Client: The target is ribosomal RNA small subunit methyltransferase Nep1 from Thermoplasmata.

Target sequence: MLADSELELVPPEIASLPAVKRDAERRGKKAKELLLDSSLHHSAMKGLLDEKRRGRPDIVHISLLIANESILNREGMLDMAVHTRNNEAIKISPEMKVIKNYNRFKGLIEQLFKEGEVPPGNPLMRMESRGVTEIVNEINADKVIVLSENGEAKPLEDAFTENSACIIGGFPHGDFISNVKEIADEVIAIYPSPLPAWIALMEAIVAYERKFVKSYL

Starting minibinder: QTEEELKKKRLKRIYRNYYGMLGIIEDILKNVVDNPDDDEENNLENIEYAMRLLDEVSKEAEKQLKELQ

Predicted starting complex, target first:
């Protein structure tokens, strides 16, 4: 699971600012329908709370691409979930093919925020209002592991069970906003210093594959 | 395990992760090349996206080099 992910729509406070208006006009959308993206909106984001970590749909996009191409996903052994800073849960079908085009990926997520599911009626992705405790309870894993630089230094393979949930921060820096560390069975450090989400995810997938995937050498 | 053996294992993991991320970036760029019917502006934005991802890998590599010094 990616927890406290920096995935949100453009907040009303900046909707009228030039960088947001340019993006809205180019895409033929209302400003409030756009994903916040610091690569486009950074000049409008000055003065927002936590502006230096917000607007990172790219972290989610890359994490889903990594997961989709993994051996675990090919073996049908991986479910991805995304939790946002605003307590939204995104459930992703294992059948979902992640769009490689970043703008089309953002457009799909914008539609998910608007409609609650994509496609309508038989969704490959669904969004619901959920805190991390609710999501973890619904996953119903035997073992809940949070990756954090402040955790116990140990091999991740030693912590995994077959029915495990691994929680990684969906944010570029800082700490978890939610209570994920309080609800975890273990908080583990796999490296002495902070890691990017894409490194932490690759390490977690490979650790599980090495322990439980028979075709893994 | 000696401290030197642990450092070598750490470096191998780091390089494997960089190799994996570069593969993802190549796939993004290949998708641009394989879809010539996409409009020129969308193609440019995806190339710029791939360039930002390469910069992220470079920044992580620089951080790791500083930690080795």
């Amino acid at each position: 699971m990616l927890a406290d992910s920096e995935l949100e729509l453009v907040p009303p406070e900046i909707a009228s600012l030039p960088a947001v208006k340019r993006d809205a006009e180019r895409r033929g959308k209302k400003a409030k329908e756009l994903l916040l993206d610091s690569s486009l909106h950074h000049s409008a984001m000055k003065g927002l709370l936590d502006e230096k970590r917000r607007g990172r749909p790219d972290i989610v996009h890359i994490s889903l691409l990594i997961a989709n191409e993994s051996i675990l996903n090919r073996e049908g052994m991986l479910d991805m979930a995304v939790h946002t800073r605003n307590n939204e849960a995104i459930k992703i079908s294992p059948e979902m093919k992640v769009i490689k085009n970043y703008n089309r990926f953002k457009g799909l997520i914008e539609q998910l925020f608007k409609e609650g599911e994509v496609p309508p009626g038989n969704p490959l992705m669904r969004m619901e209002s959920r805190g991390v405790t609710e999501i973890v309870n619904e996953i119903n894993a035997d073992k809940v592991i949070v990756l954090s630089e402040n955790g116990e230094a140990k091999p991740l393979e030693d912590a995994f069970t077959e029915n495990s949930a691994c929680i990684i921060g969906g944010f570029p820096h800082g700490d978890f906003i939610s209570n994920v560390k309080e609800i975890a069975d273990e908080v583990i450090a796999i490296y002495p210093s902070p890691l990017p989400a894409w490194i932490a995810l690759m390490e977690a997938i490979v650790a599980y594959e090495r322990k439980f995937v028979k075709s893994y050498l | 395990q000696t401290e030197e053996e642990l450092k070598k294992k750490r470096l191998k993991r780091i390089y494997r992760n960089y190799y994996g991320m570069l593969g993802i970036i190549e796939d993004i760029l290949k998708n641009v090349v394989d879809n010539p019917d996409d409009d020129e502006e969308n193609n440019l934005e995806n190339i710029e996206y791939a360039m930002r991802l390469l910069d992220e890998v470079s920044k992580e590599a620089e951080k790791q080099l500083k930690e080795l010094q």

Consultant: Every structure and binding outcome we discuss is a computed prediction, not a measurement.

Client: The first trial is E45D. Binder Glu45 forms a salt bridge with target Arg26, and hydrogen-bonds to and rests against target Asn103. Does the variant outperform the start?

Consultant: Yes, it is predicted to, and it becomes the current lead. Asp45 keeps both polar links but loses the packing. The shorter side chain may hold the same partners with less flexibility to give up.

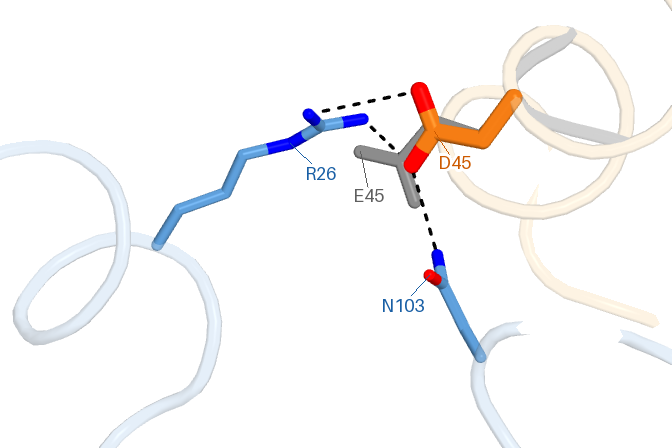
E45D beside target Arg26 and Asn103, with the old side chain gray, the new one orange and target residues blue. Here and below, any dashes link polar atoms that lie close in one sampled model; only those that persist from model to model count as bonds in the text.

Client: Binder Asn46 lies against target Asn101, hydrogen-bonding to it and to the Tyr102 backbone. With N46Q as the only difference, would binding remain the same?

Consultant: Yes, predicted binding is about the same, so the current lead stays. Gln46 preserves those bonds and adds packing against target Tyr102, apparently too little to matter.

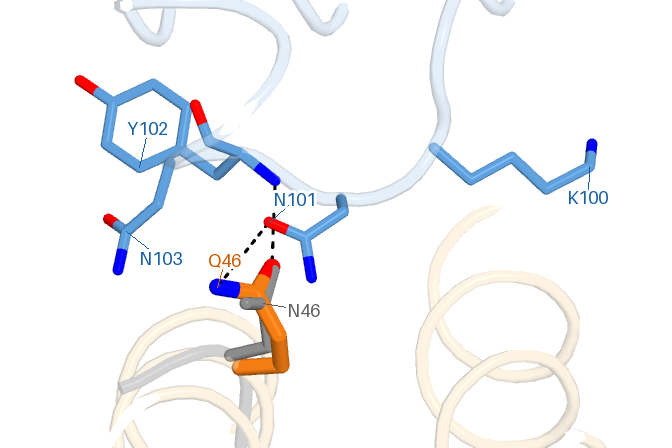
N46Q with target Lys100, Asn101, Tyr102 and Asn103.

Client: Is Q1M/D27G/N46Q favourable or unfavourable? Binder Gln1 has no steady partner, Asp27 touches target Lys100 near Glu69, and Asn46 has the contacts just described.

Consultant: Favourable in the prediction, and all three edits enter the current lead. Met1 finds no steady partner either, Gly27 only grazes target Lys100, and Gln46 again reaches target Tyr102. Since N46Q alone looks neutral, removing repulsion between Asp27 and target Glu69 is a plausible reason, but no variant isolates D27G.

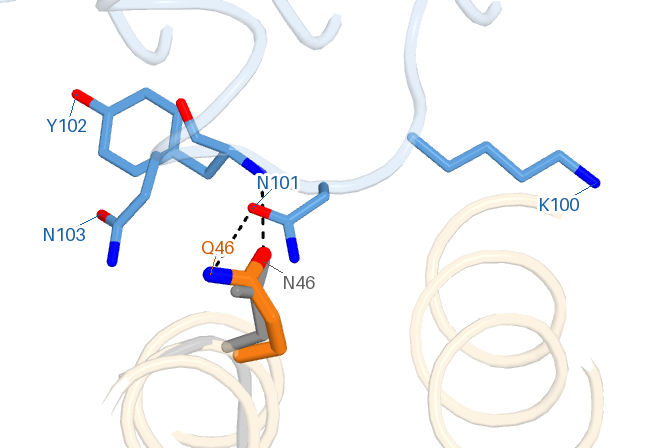
The N46Q edit among target Lys100, Asn101, Tyr102 and Asn103.

Client: In N17I/N42T/Y49T, the outgoing Asn17 hydrogen-bonds to target Glu203, and Asn42 to target Asn101 and Asn103. Binder Tyr49 nestles among target Asp58, His61, Ile62 and Tyr102, hydrogen-bonding to His61. Is the effect on affinity positive, negative or null?

Consultant: Strongly negative, as modelled. The variant cannot be placed reliably, so its contacts are unknown. Disturbing hydrogen bonds on both binder helices may be responsible, but the edits cannot be separated here.

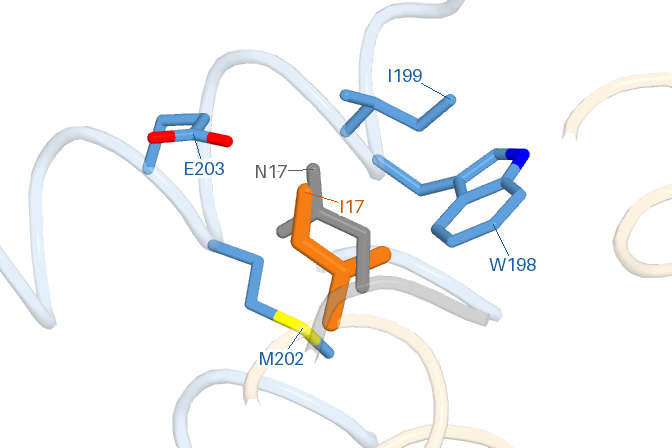
N17I with target Trp198, Ile199, Met202 and Glu203.

Client: N17S shortens that same binder partner of target Glu203. Does it outperform the current lead?

Consultant: No, they are predicted to perform alike, and Asn17 stays. Ser17 keeps the hydrogen bond and sits against target Ile199 and Met202, suggesting that a smaller polar residue suffices.

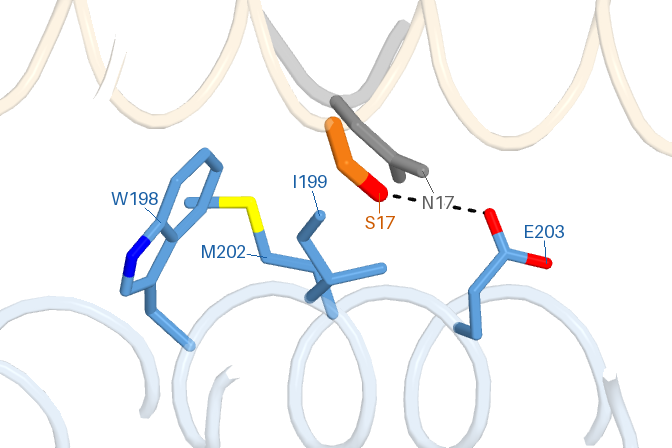
N17S with target Trp198, Ile199, Met202 and Glu203.

Client: Would binding remain the same with Q46Y/Y49V/E67S? Binder Gln46 holds target Asn101 and Tyr102, Tyr49 occupies the site around target His61, and Glu67 hydrogen-bonds to target Tyr191 and Ser193.

Consultant: No, it is expected to fall sharply, with no dependable bound arrangement. Valine cannot match tyrosine's reach or hydrogen bond, though either accompanying edit could also contribute.

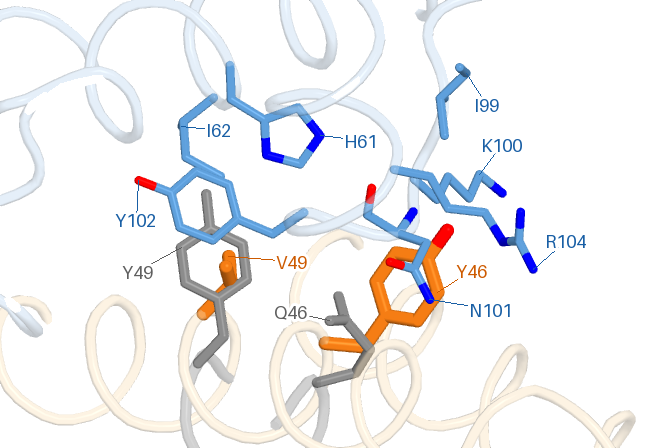
Q46Y/Y49V laid onto the earlier design's pose, near target His61, Ile62, Asn101 and Tyr102.

Client: Is I24G/N42M/Y49V favourable or unfavourable? Binder Ile24 presses against target Leu65 and Ile66, Asn42 bonds to target Asn101 and Asn103, and Tyr49 to target His61.

Consultant: Highly unfavourable by prediction, and the binder's placement is uncertain. The edits probably strip away hydrophobic packing and polar anchoring together, and glycine may also loosen the first helix.

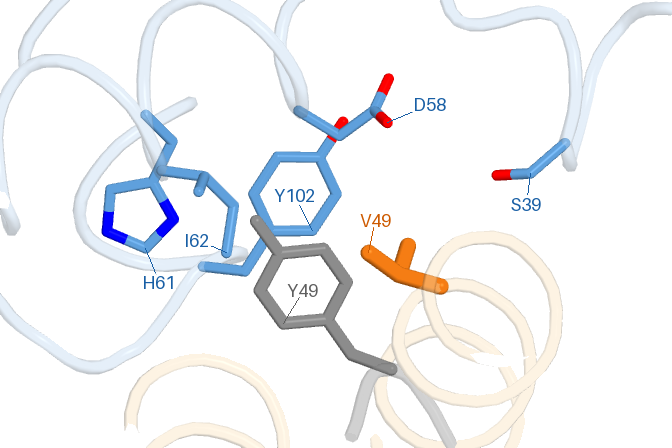
Y49V with target Ser39, Asp58, His61, Ile62 and Tyr102.

Client: Val57, on the binder's second helix, leans on target Trp198. Is the effect of V57A positive, negative or null?

Consultant: Positive for computed affinity, so Ala57 joins the current lead. It still meets Trp198, although binder Tyr18 loses contact with that ring. Alanine favours helices more than valine does and may fit more easily beside the bulky tryptophan.

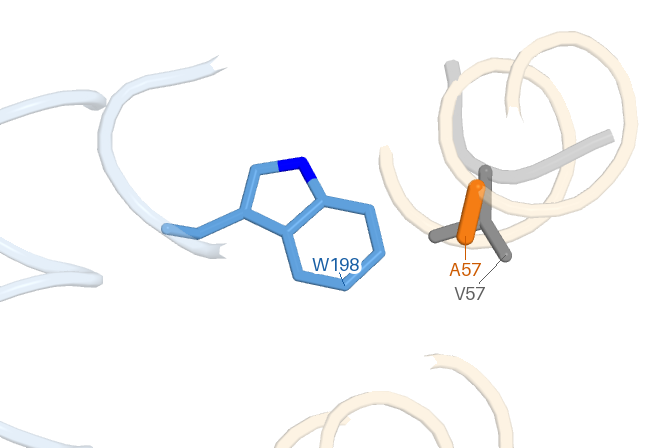
V57A beside target Trp198.

Client: Gly20, on the binder's first helix, only brushes target Met202. Does G20W outperform the current lead?

Consultant: No, modelled binding is similar, so Gly20 stays. Trp20 spreads across target Ile66, Ser70, Met202 and Ile205, while contacts shift at binder Arg13 and Asn17. There seems to be room for a ring, but those shifts may offset its benefit.

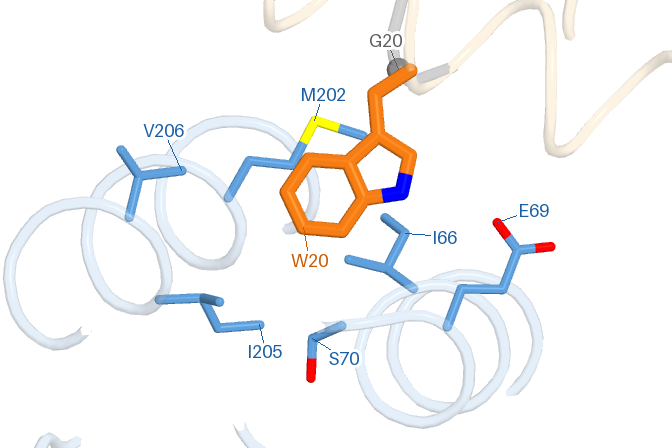
G20W among target Ile66, Ser70, Met202 and Ile205.

Client: Would D39A/D45Q/Y49I leave binding unchanged? Binder loop residue Asp39 skims target Arg26, Asp45 links to target Arg26 and Asn103, and Tyr49 lies against target His61 and its neighbours.

Consultant: No, predicted binding drops steeply, and no trustworthy complex emerges. Gln45 lacks the charge for a salt bridge and Ile49 lacks the ring and hydroxyl, so either could be costly.

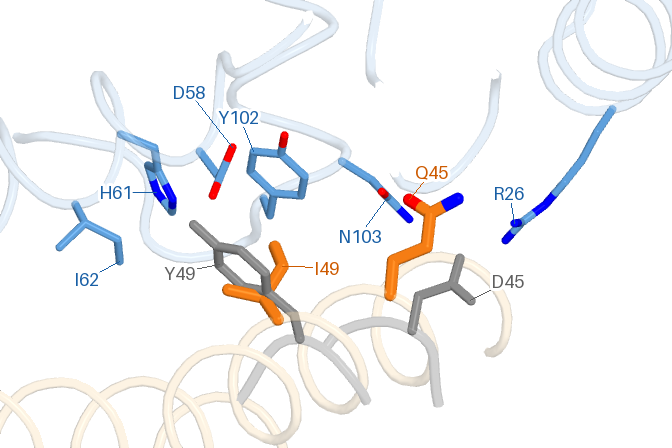
D45Q/Y49I laid onto the earlier design's pose, near target Arg26, His61, Tyr102 and Asn103.

Client: Is R13P/N42R/Q46Y favourable or unfavourable? Binder Arg13 rests on target Tyr191 and Glu203, while Asn42 and Gln46 grip the target stretch from Asn101 to Asn103.

Consultant: The prediction is very unfavourable, with no clear docking position. Proline may distort the first helix, and the larger residues may disrupt the hydrogen-bond network. Keeping Tyr49 is apparently not enough.

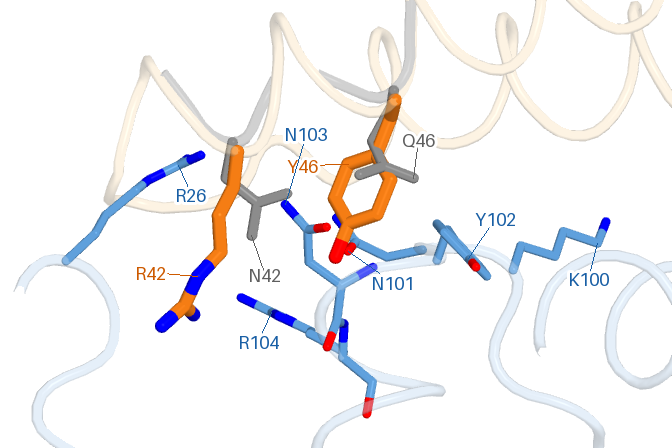
N42R/Q46Y laid onto the earlier design's pose, near target Arg26, Asn101, Tyr102 and Asn103.

Client: Binder Glu41 lies along target Arg26 and forms a salt bridge with it. Is the effect of E41D positive, negative or null?

Consultant: Null, as computed, and Glu41 stays. Asp41 trades those contacts for a backbone hydrogen bond with Arg26. Binder Asp45 already pairs with that arginine, which may make this bridge dispensable.

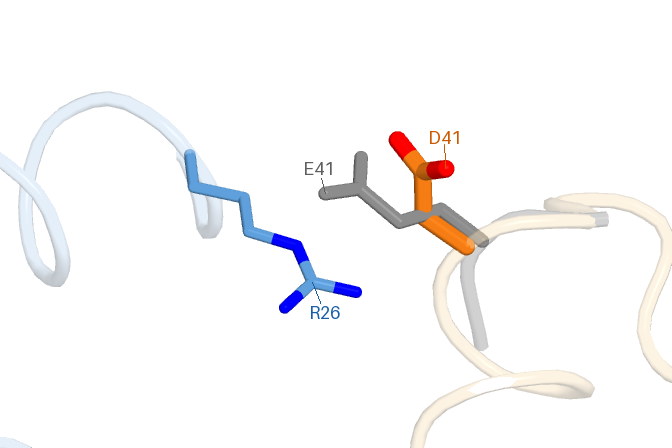
E41D beside target Arg26.

Client: R13Y replaces the binder arginine resting on target Tyr191 and Glu203. Does it outperform the current lead?

Consultant: No, it is predicted to underperform. Tyr13 meets target Tyr191 and Leu195 but leaves Glu203, which also loses its hydrogen bond from binder Asn17. Binder Met21 and Ile28 lose packing against target Ile62 and Leu65, respectively. A positive side chain near Glu203 may help seat the whole helix.

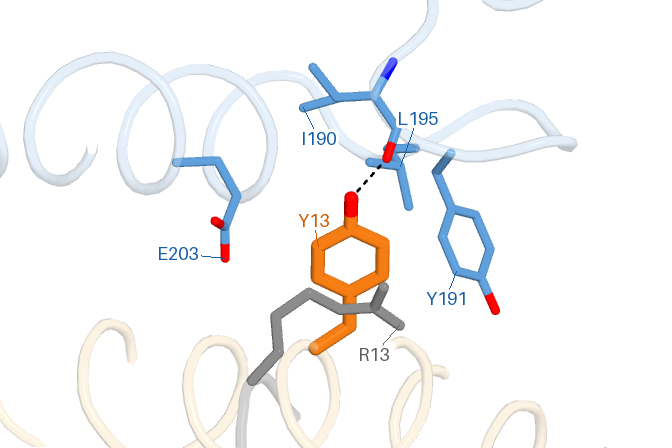
R13Y with target Ile190, Tyr191, Leu195 and Glu203.

Client: Binder Tyr49 touches target Asp58, His61, Ile62 and Tyr102. If Y49L were the only difference, would binding remain the same?

Consultant: No, a large decrease is predicted, without a reliable placement. This isolates position 49 and suggests that hydrophobicity alone cannot replace tyrosine's flat ring and hydrogen bond to His61.

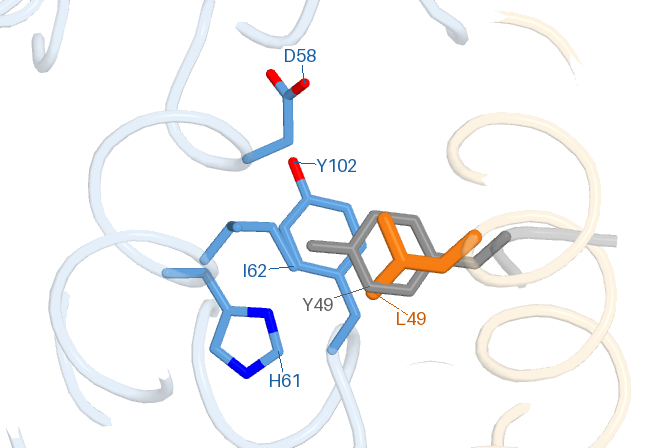
Y49L laid onto the earlier design's pose, with target Asp58, His61, Ile62 and Tyr102.

Client: Binder Arg52 makes only glancing contact with target Ser39 and Tyr102. Is R52N favourable or unfavourable?

Consultant: Neither; it looks neutral in the prediction and is not kept. Asn52 has no lasting target contact, so the arginine's light touch probably contributes little.

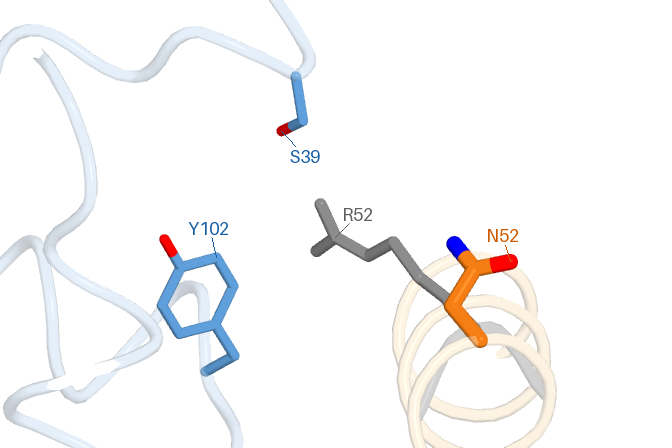
R52N with target Ser39 and Tyr102.

Client: Y49I alone replaces the binder tyrosine bonded to target His61. Is its effect positive, negative or null?

Consultant: Negative, with a large loss of expected affinity and no settled binding geometry. Like leucine, isoleucine presumably cannot fill the ring's space, and it offers no hydroxyl.

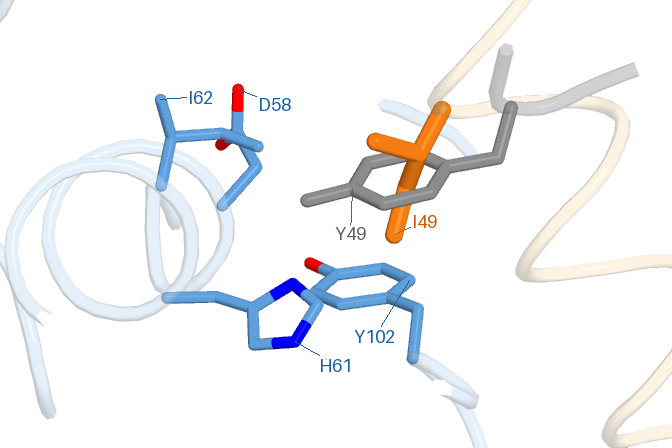
Y49I laid onto the earlier design's pose, with target Asp58, His61, Ile62 and Tyr102.

Client: Tyr15, on the binder's first helix, has no consistent target partner. Does Y15E outperform the current lead?

Consultant: No, their predicted binding is alike, and Tyr15 stays. Glu15 also stays clear of the target, which likely explains why the added charge is tolerated.

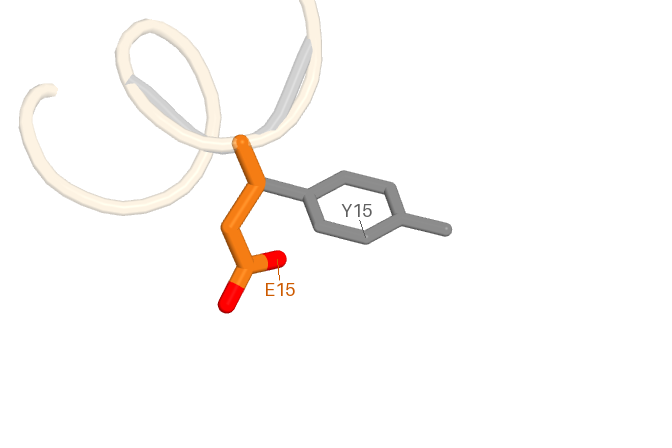
Y15E, with no target residue close enough to draw.

Client: Y49E puts an acid where the binder's ring meets target Asp58, His61, Ile62 and Tyr102. Would binding remain the same?

Consultant: No, computed binding falls greatly, and Tyr49 stays. No credible bound structure emerges, but glutamate would give up aromatic packing and might be repelled by Asp58.

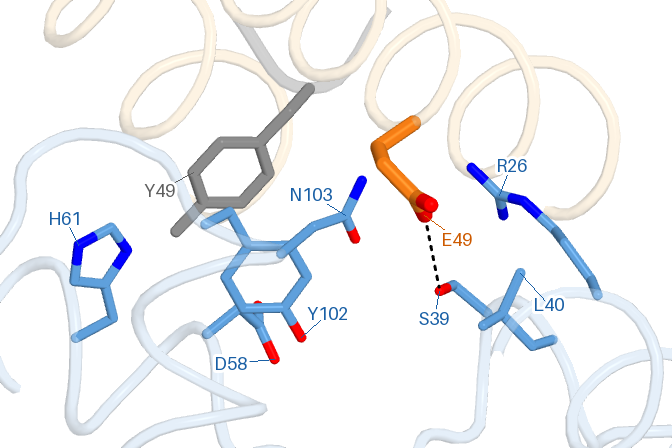
Y49E near target Asp58, His61 and Tyr102.

Client: Which design ranks best overall?

Consultant: The one carrying Q1M/D27G/E45D/N46Q/V57A. It is predicted to bind far better than the start, with a confidently modelled interface.

Its sequence: MTEEELKKKRLKRIYRNYYGMLGIIEGILKNVVDNPDDDEENNLDQIEYAMRLLDEASKEAEKQLKELQ

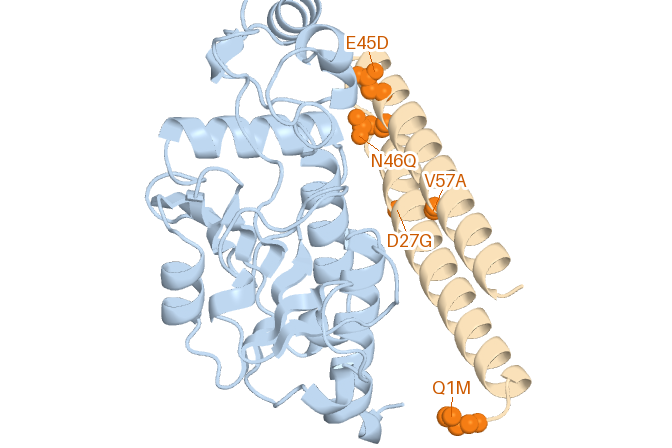
The final complex, with the target pale blue, the binder pale orange and side chains that differ from the start as orange spheres.

Client: What does this target want from a binder?

Consultant: The predictions most clearly favour tyrosine at binder position 49, where leucine, isoleucine and glutamate are each very costly. They also prefer arginine to tyrosine at 13 near target Glu203, aspartate to glutamate at 45 beside target Arg26, and alanine to valine at 57 against target Trp198.

In the modelled interface, hydrophobic binder residues Met21, Ile24, Ile28 and Leu53 cover the target's Ile62, Leu65 and Ile66 patch. Amides at binder positions 42 and 46 hydrogen-bond to target Asn101 through Asn103, and asparagine or serine at 17 suits target Glu203. Avoiding an acid at binder position 27 may help, though the evidence there, as at 24 and 42, comes only from combined edits.

The predictions argue against replacing Tyr49, or combining a helix-breaking proline with bulky residues in the polar network. They show no gain from extra bulk at 20 or from the edits at 15, 41 and 52.